# Reshaping a minibinder for an EF-hand protein, swap by swap

A phenylalanine, set among other aromatic and oily side chains, is the landmark of this site on EF-hand calcium-binding domain-containing protein 11 from Artiodactyla. Here we compare variants of an 81-residue helical minibinder, each one swap away from the current lead. All structures and binding outcomes below come from computation, and none has been measured.

The target, possibly one domain of the full protein: MFLSQAGAQPRMWEASPSEHKKWVEVFKACDEDNKGYLSREDFKVAIVMLFGYKPSKIEADSVMSSVEPNTSGIVLKEFLSIVRKKKEAQVYWNEIRHIFTAFDRHYRGYLTLEDFKKAFRQVAPKLPERIILEVFREVDQDSDDHVSFKDFEYAMNYGQK

The starting binder and first lead: SREEAEELIDLVRRFGRGEIGIRDIEETLYRVVPDRLLIRVVVKLLQARDYLRERGGDEYSRRMAREIAEEIIEIIRRIPQ

The two are predicted to dock like this:
Amino acid sequence: MFLSQAGAQPRMWEASPSEHKKWVEVFKACDEDNKGYLSREDFKVAIVMLFGYKPSKIEADSVMSSVEPNTSGIVLKEFLSIVRKKKEAQVYWNEIRHIFTAFDRHYRGYLTLEDFKKAFRQVAPKLPERIILEVFREVDQDSDDHVSFKDFEYAMNYGQK
Amino acid sequence: SREEAEELIDLVRRFGRGEIGIRDIEETLYRVVPDRLLIRVVVKLLQARDYLRERGGDEYSRRMAREIAEEIIEIIRRIPQ
């Protein structure tokens, strides 16, 4: 029987049951007064616990403005949604960055045609070199013979058609 | 062609389940996927391979590989036949 039936989901990542349980426990720990919600300061502590950084004033203000106007803070449901979105973005960005770094063998912060050739040969060693060149030219939007991380990220997200 | 696209979809699905390797997809891949999309498909294939290689039977890694395979399939289905 199938273990998982992911439909046409745009996200590649899902929280495991143990991660979800951890998020609930962090919510409870930060809600020391058992109010049923996190204040702005409670939320900042929760983010430190889960992500290891202190949210900026702008980030915290944005989150607080996104909850219902008549609520006193962030309830569990909203908190879980916020954390999931942040984890999805973190995992996605890390995966794209990791692949770019694996291509960027000289650690220059950009990819050359030779970097592309080496990467493609891992997948399709019989792929004609001319095709690799055409792909490189499609990704190199500034036509400067260097694919920046921004060019690479764009190709992964918006290089359709 | 439509037949080649369906062949590629079947190969990608089997790859996502760990039943075949990337080398089994190679020749069908570049016959079906136009150049403008090829980098995206290649990158996703490398991502899925990494999940399949690094697992010790981890359900998370197997799920991720299957989900990446479905993303590749969606790209293929949008290619004009």

## E26->L

This swap puts leucine in place of a glutamate on binder helix 2. The starting binder has no reliable placement on the target, so its contacts are unknown. Predicted affinity falls. The variant cannot be placed reliably either, leaving the cause open.

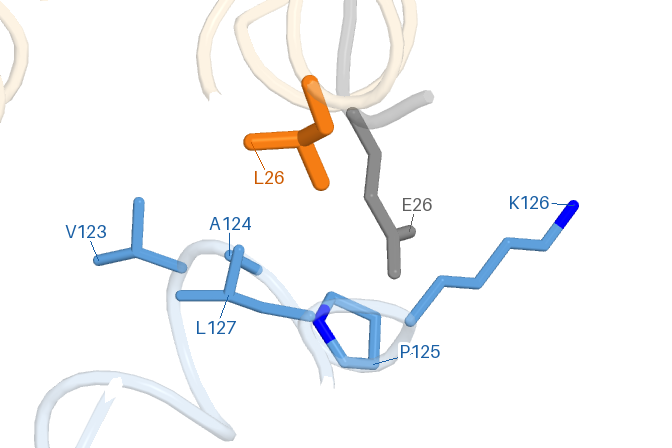
Binder swap E26->L, with the old side chain gray, the new one orange and target residues V123 to L127 blue. Dashes in these pictures mark polar contacts in a single prediction; the text goes by what most predictions agree on, which may be fewer bonds.

## E27->D

Next door, aspartate shortens the side chain but keeps its negative charge. Predicted affinity holds steady, and the binding mode remains uncertain.

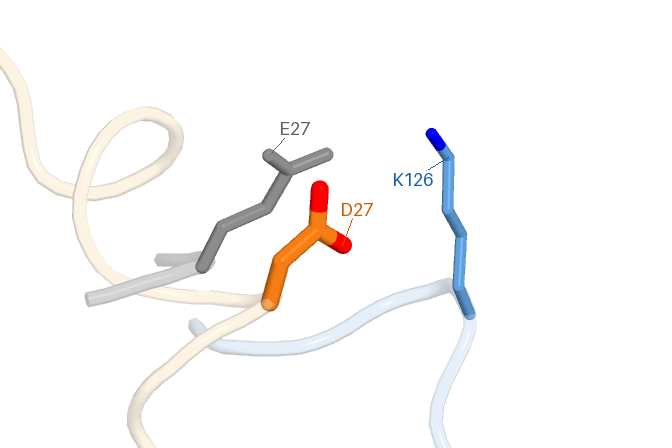
E27->D, shown with target K126.

## R36->E

On binder helix 3, a positive charge becomes a negative one. Predicted affinity falls, but without a trustworthy pose, no particular contact can be blamed.

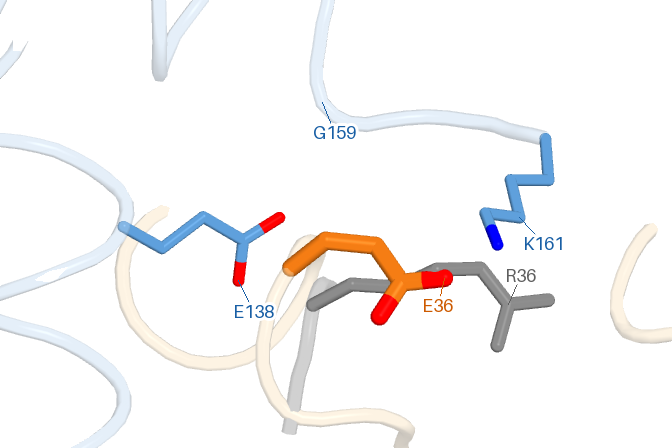
R36->E, with target E138, G159 and K161.

## R62->M

Uncharged methionine replaces an arginine on binder helix 4. There is little change in predicted affinity, and the placement stays unresolved.

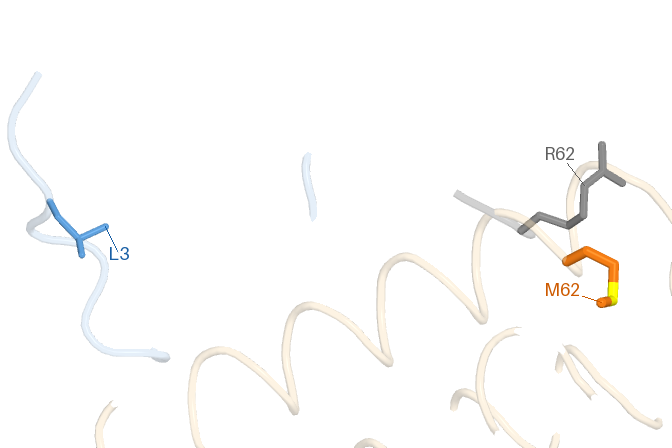
R62->M, with target L3.

## Q47->F

A polar glutamine on binder helix 3 gives way to an aromatic ring. Predicted affinity stays level. The added hydrophobic surface does not settle the pose.

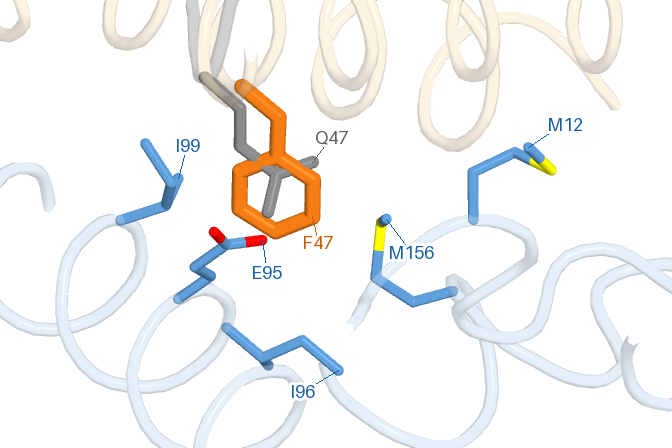
Q47->F, with target M12, E95, I96, I99 and M156.

## I39->E

Also on helix 3, an oily isoleucine becomes a charged glutamate. Predicted affinity falls. The position may prefer a nonpolar side chain, though there are no dependable contacts to check.

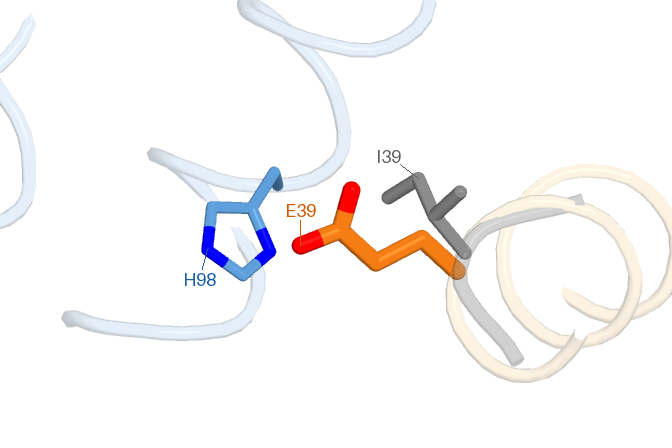
I39->E and target H98, with the old binder overlaid on the new pose.

## Y60->N

Binder helix 4 trades a tyrosine ring for a small amide. Predicted affinity is about the same, and no clear binding mode emerges.

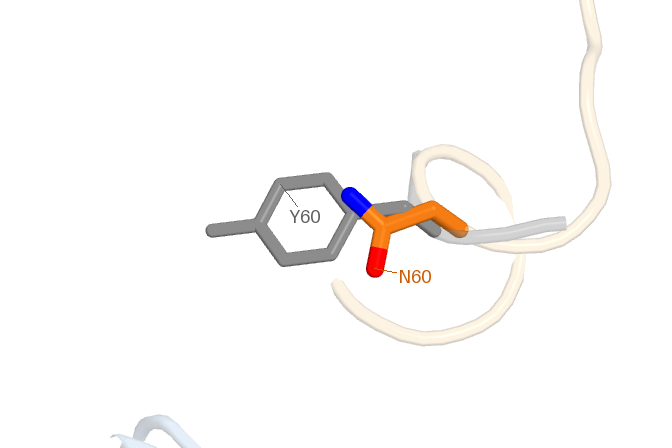
Y60->N, with the old binder overlaid on the new pose and no target residue near enough to draw.

## R63->S

Serine removes both length and charge from another helix 4 position. The swap leaves predicted affinity where it was and the pose in doubt.

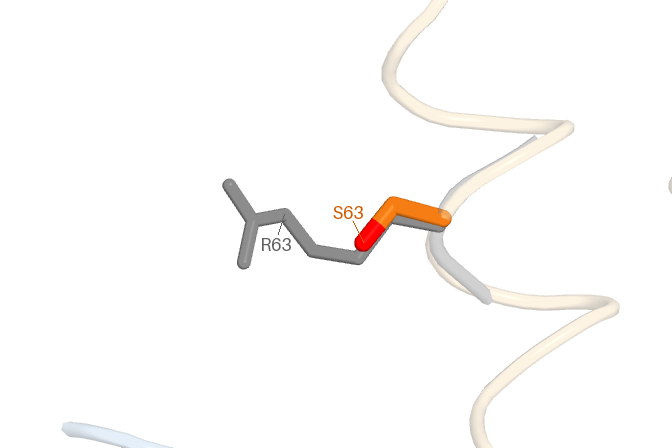
R63->S, with the old binder superimposed on the new pose and no target residue within drawing range.

## E67->K

This helix 4 swap turns an acidic side chain into a basic one. Predicted affinity hardly moves, and the contacts remain unknown. The starting binder is still the current lead.

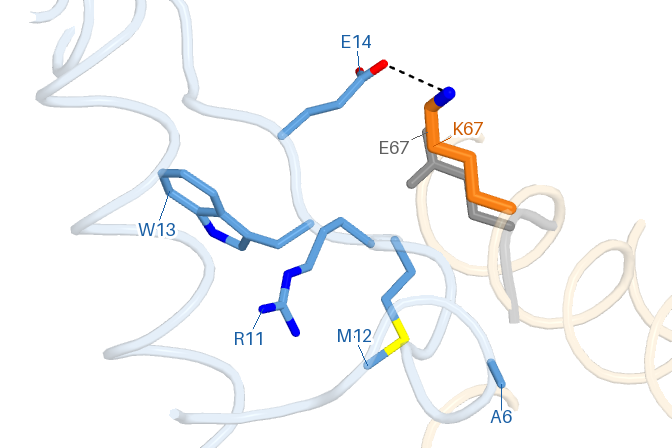
E67->K, with target A6 and R11 to E14.

## I39->L

Leucine has the same atoms as the binder's I39, whose partners are unknown, but branches one carbon farther from the backbone. Predicted affinity rises, and this variant becomes the current lead.

There is now a credible pose, with L39 nestled among target F103, F116, F120, V139 and F152. Leucine's shape probably suits this hydrophobic pocket better than isoleucine's, and leucine also tends to favor helices. Such a pocket would be a poor home for a charge, consistent with I39->E.

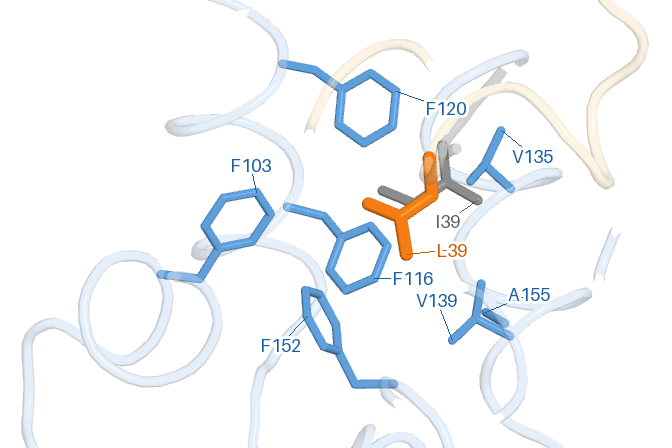
I39->L, with target residues including F103, F116, F120, V139 and F152.

## D35->A

D35, on binder helix 3, rests against target V135 and lies close to the likewise negative E134. With alanine in its place, predicted affinity rises sharply. The swap joins L39 in the current lead.

A35 sits against both E134 and V135, and relief of charge repulsion is the likely benefit. Elsewhere, binder E27, L38 and L39 gain contact with target K126, L127 and M156, respectively. Binder L39 leaves target F103, and binder V42 leaves target V123.

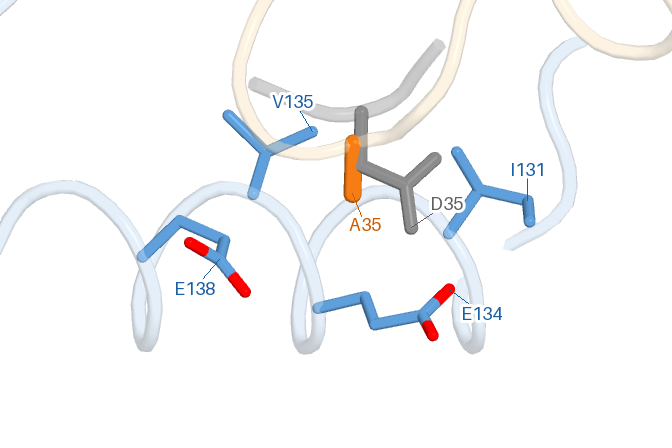
D35->A, with target I131, E134, V135 and E138.

## Y30->A

On binder helix 2, Y30 lies across target L127, P128 and I131. Cutting it back to alanine leaves predicted affinity essentially unchanged, so the current lead keeps tyrosine.

A30 only grazes L127 and I131, and binder L38 loses its contact with target L127. The ring apparently contributes less than its contacts suggest.

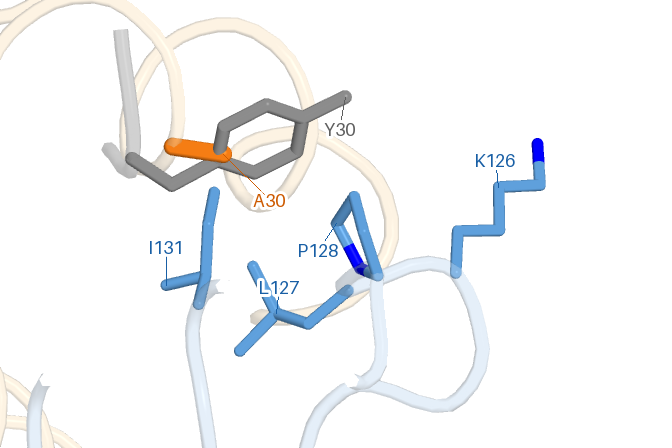
Y30->A, with target K126, L127, P128 and I131.

## A35->L

Leucine adds bulk where the binder's A35 meets target E134 and V135. Predicted affinity falls, and alanine stays.

L35 touches the same partners, and binder R36 reaches target Y158. However, the contacts that binder E27, L38 and L39 gained with alanine disappear. Removing the charge at position 35 thus seems only part of the story: a small side chain may also let the neighboring residues seat better.

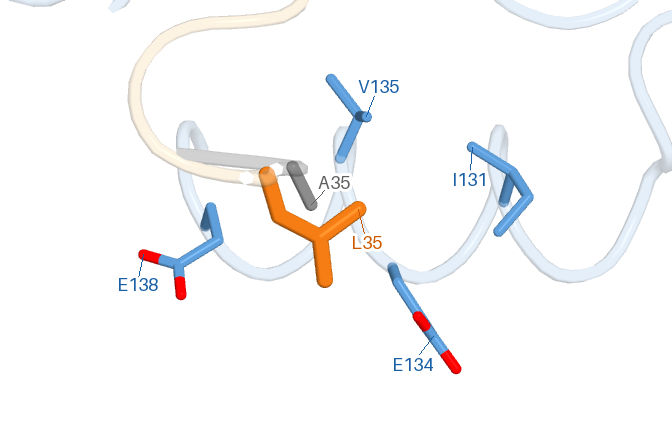
A35->L, with target I131, E134, V135 and E138.

## Q47->K

In the current lead, Q47 on helix 3 forms a hydrogen bond with target E95. When lysine takes over, predicted affinity falls, so glutamine is retained.

K47 does make a salt bridge with E95, but the binder shifts. Its L39 and L46 pick up target F103 and L3, respectively, while its E27 loses both packing and a salt bridge with target K126, and its L38 parts from target L127. The new charge pair probably fails to repay those losses.

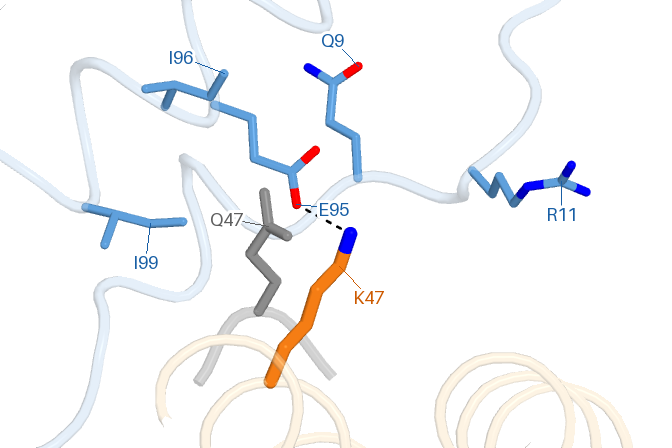
Q47->K, with target Q9, R11, E95, I96 and I99.

## R40->F

Phenylalanine replaces R40, a binder helix 3 residue that leans on target M156. Predicted affinity falls, and the swap is dropped.

The ring touches target M156, G159 and Q160, and binder V42 regains target V123. Yet binder L39, L46 and E67 lose their respective packing against target M156, I99 and R11, and E67 ends up near the target's negative E14. These knock-on changes, or the loss of a flexible positive side chain, may outweigh the ring's contacts.

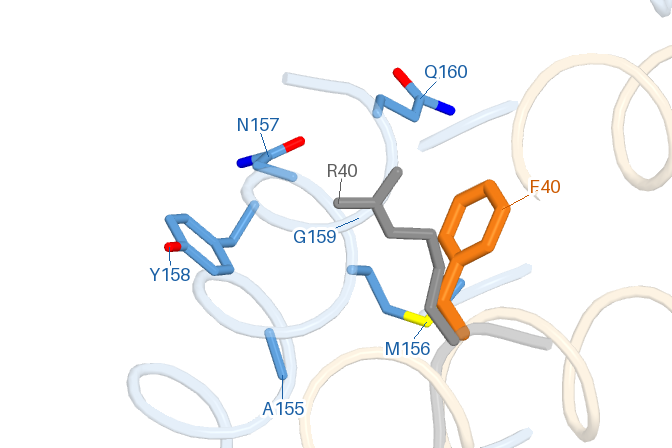
R40->F, with target residues A155 to Q160.

## L46->A

L46, on binder helix 3, contacts target I99 and V123. Trimmed to alanine, it yields a rise in predicted affinity, and the variant becomes the current lead.

A46 keeps only V123. Binder I22 now meets target A124, binder R23 makes a backbone hydrogen bond with target K126, and binder L39 regains target F103. In exchange, binder E27 gives up its packing and salt bridge with K126, and binder L38 leaves target L127. Less bulk plausibly lets helices 2 and 3 settle into a better overall fit.

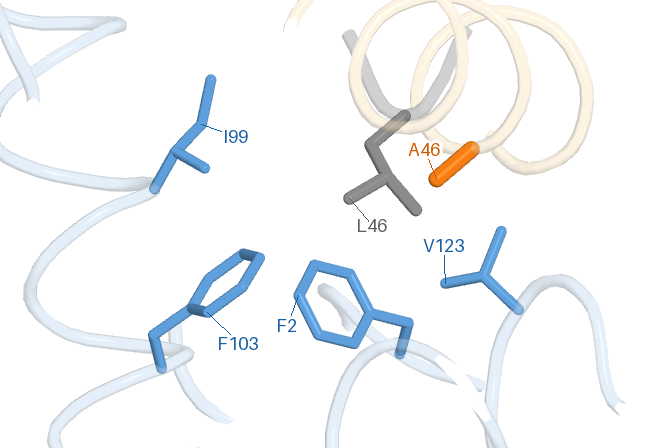
L46->A, with target F2, I99, F103 and V123.

## R40->K

The binder's R40 now both rests on target M156 and hydrogen-bonds to its backbone. Lysine offers the same charge with a smaller tip. Predicted affinity shows no real change, and arginine remains.

K40 still touches M156 but bonds to the backbone of target Y158 instead. Either flexible, positive hydrogen-bond donor seems to serve, in a role phenylalanine cannot fill.

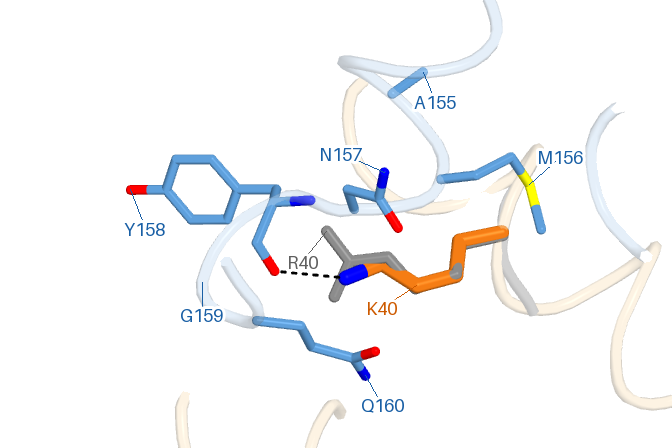
R40->K, with target residues A155 to Q160.

## I39->L, D35->A and L46->A together

The best design carries these three helix 3 swaps. Its predicted affinity is far above that of the start, and its interface is modelled with confidence.

Its sequence: SREEAEELIDLVRRFGRGEIGIRDIEETLYRVVPARLLLRVVVKLAQARDYLRERGGDEYSRRMAREIAEEIIEIIRRIPQ

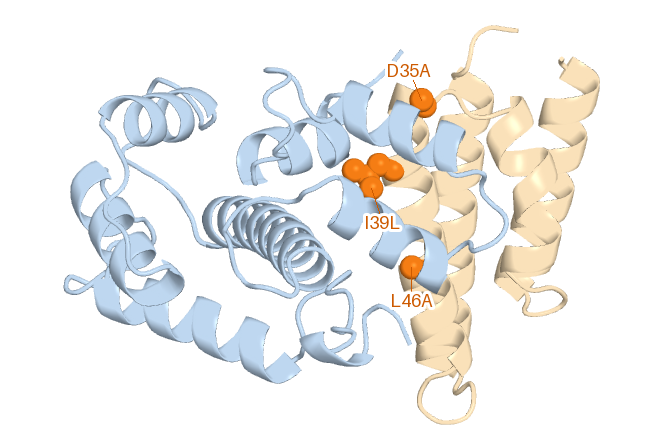
The whole final complex, with the target pale blue, the binder pale orange and side chains that differ from the start as orange spheres.

## What this target wants

The predictions favor an interface built on binder helix 3, with leucine at position 39 in the target's phenylalanine-rich pocket and binder V42 and V43 extending the hydrophobic patch. They prefer small alanines at binder positions 35 and 46, arginine or lysine at 40, and glutamine over lysine at 47.

Around this core, binder E26 hydrogen-bonds to the target backbone at K126 and L127, which may explain why leucine fares worse there. Binder Y51 and E71 engage target R11, though no swap tests their worth, while the ring of binder Y30 appears dispensable.

On the binder, the predictions disfavor negative charge at 35, 36 or 39, leucine's bulk at 35 or 46, and phenylalanine at 40. They also caution against adding a local contact at the expense of the fit across the rest of the interface.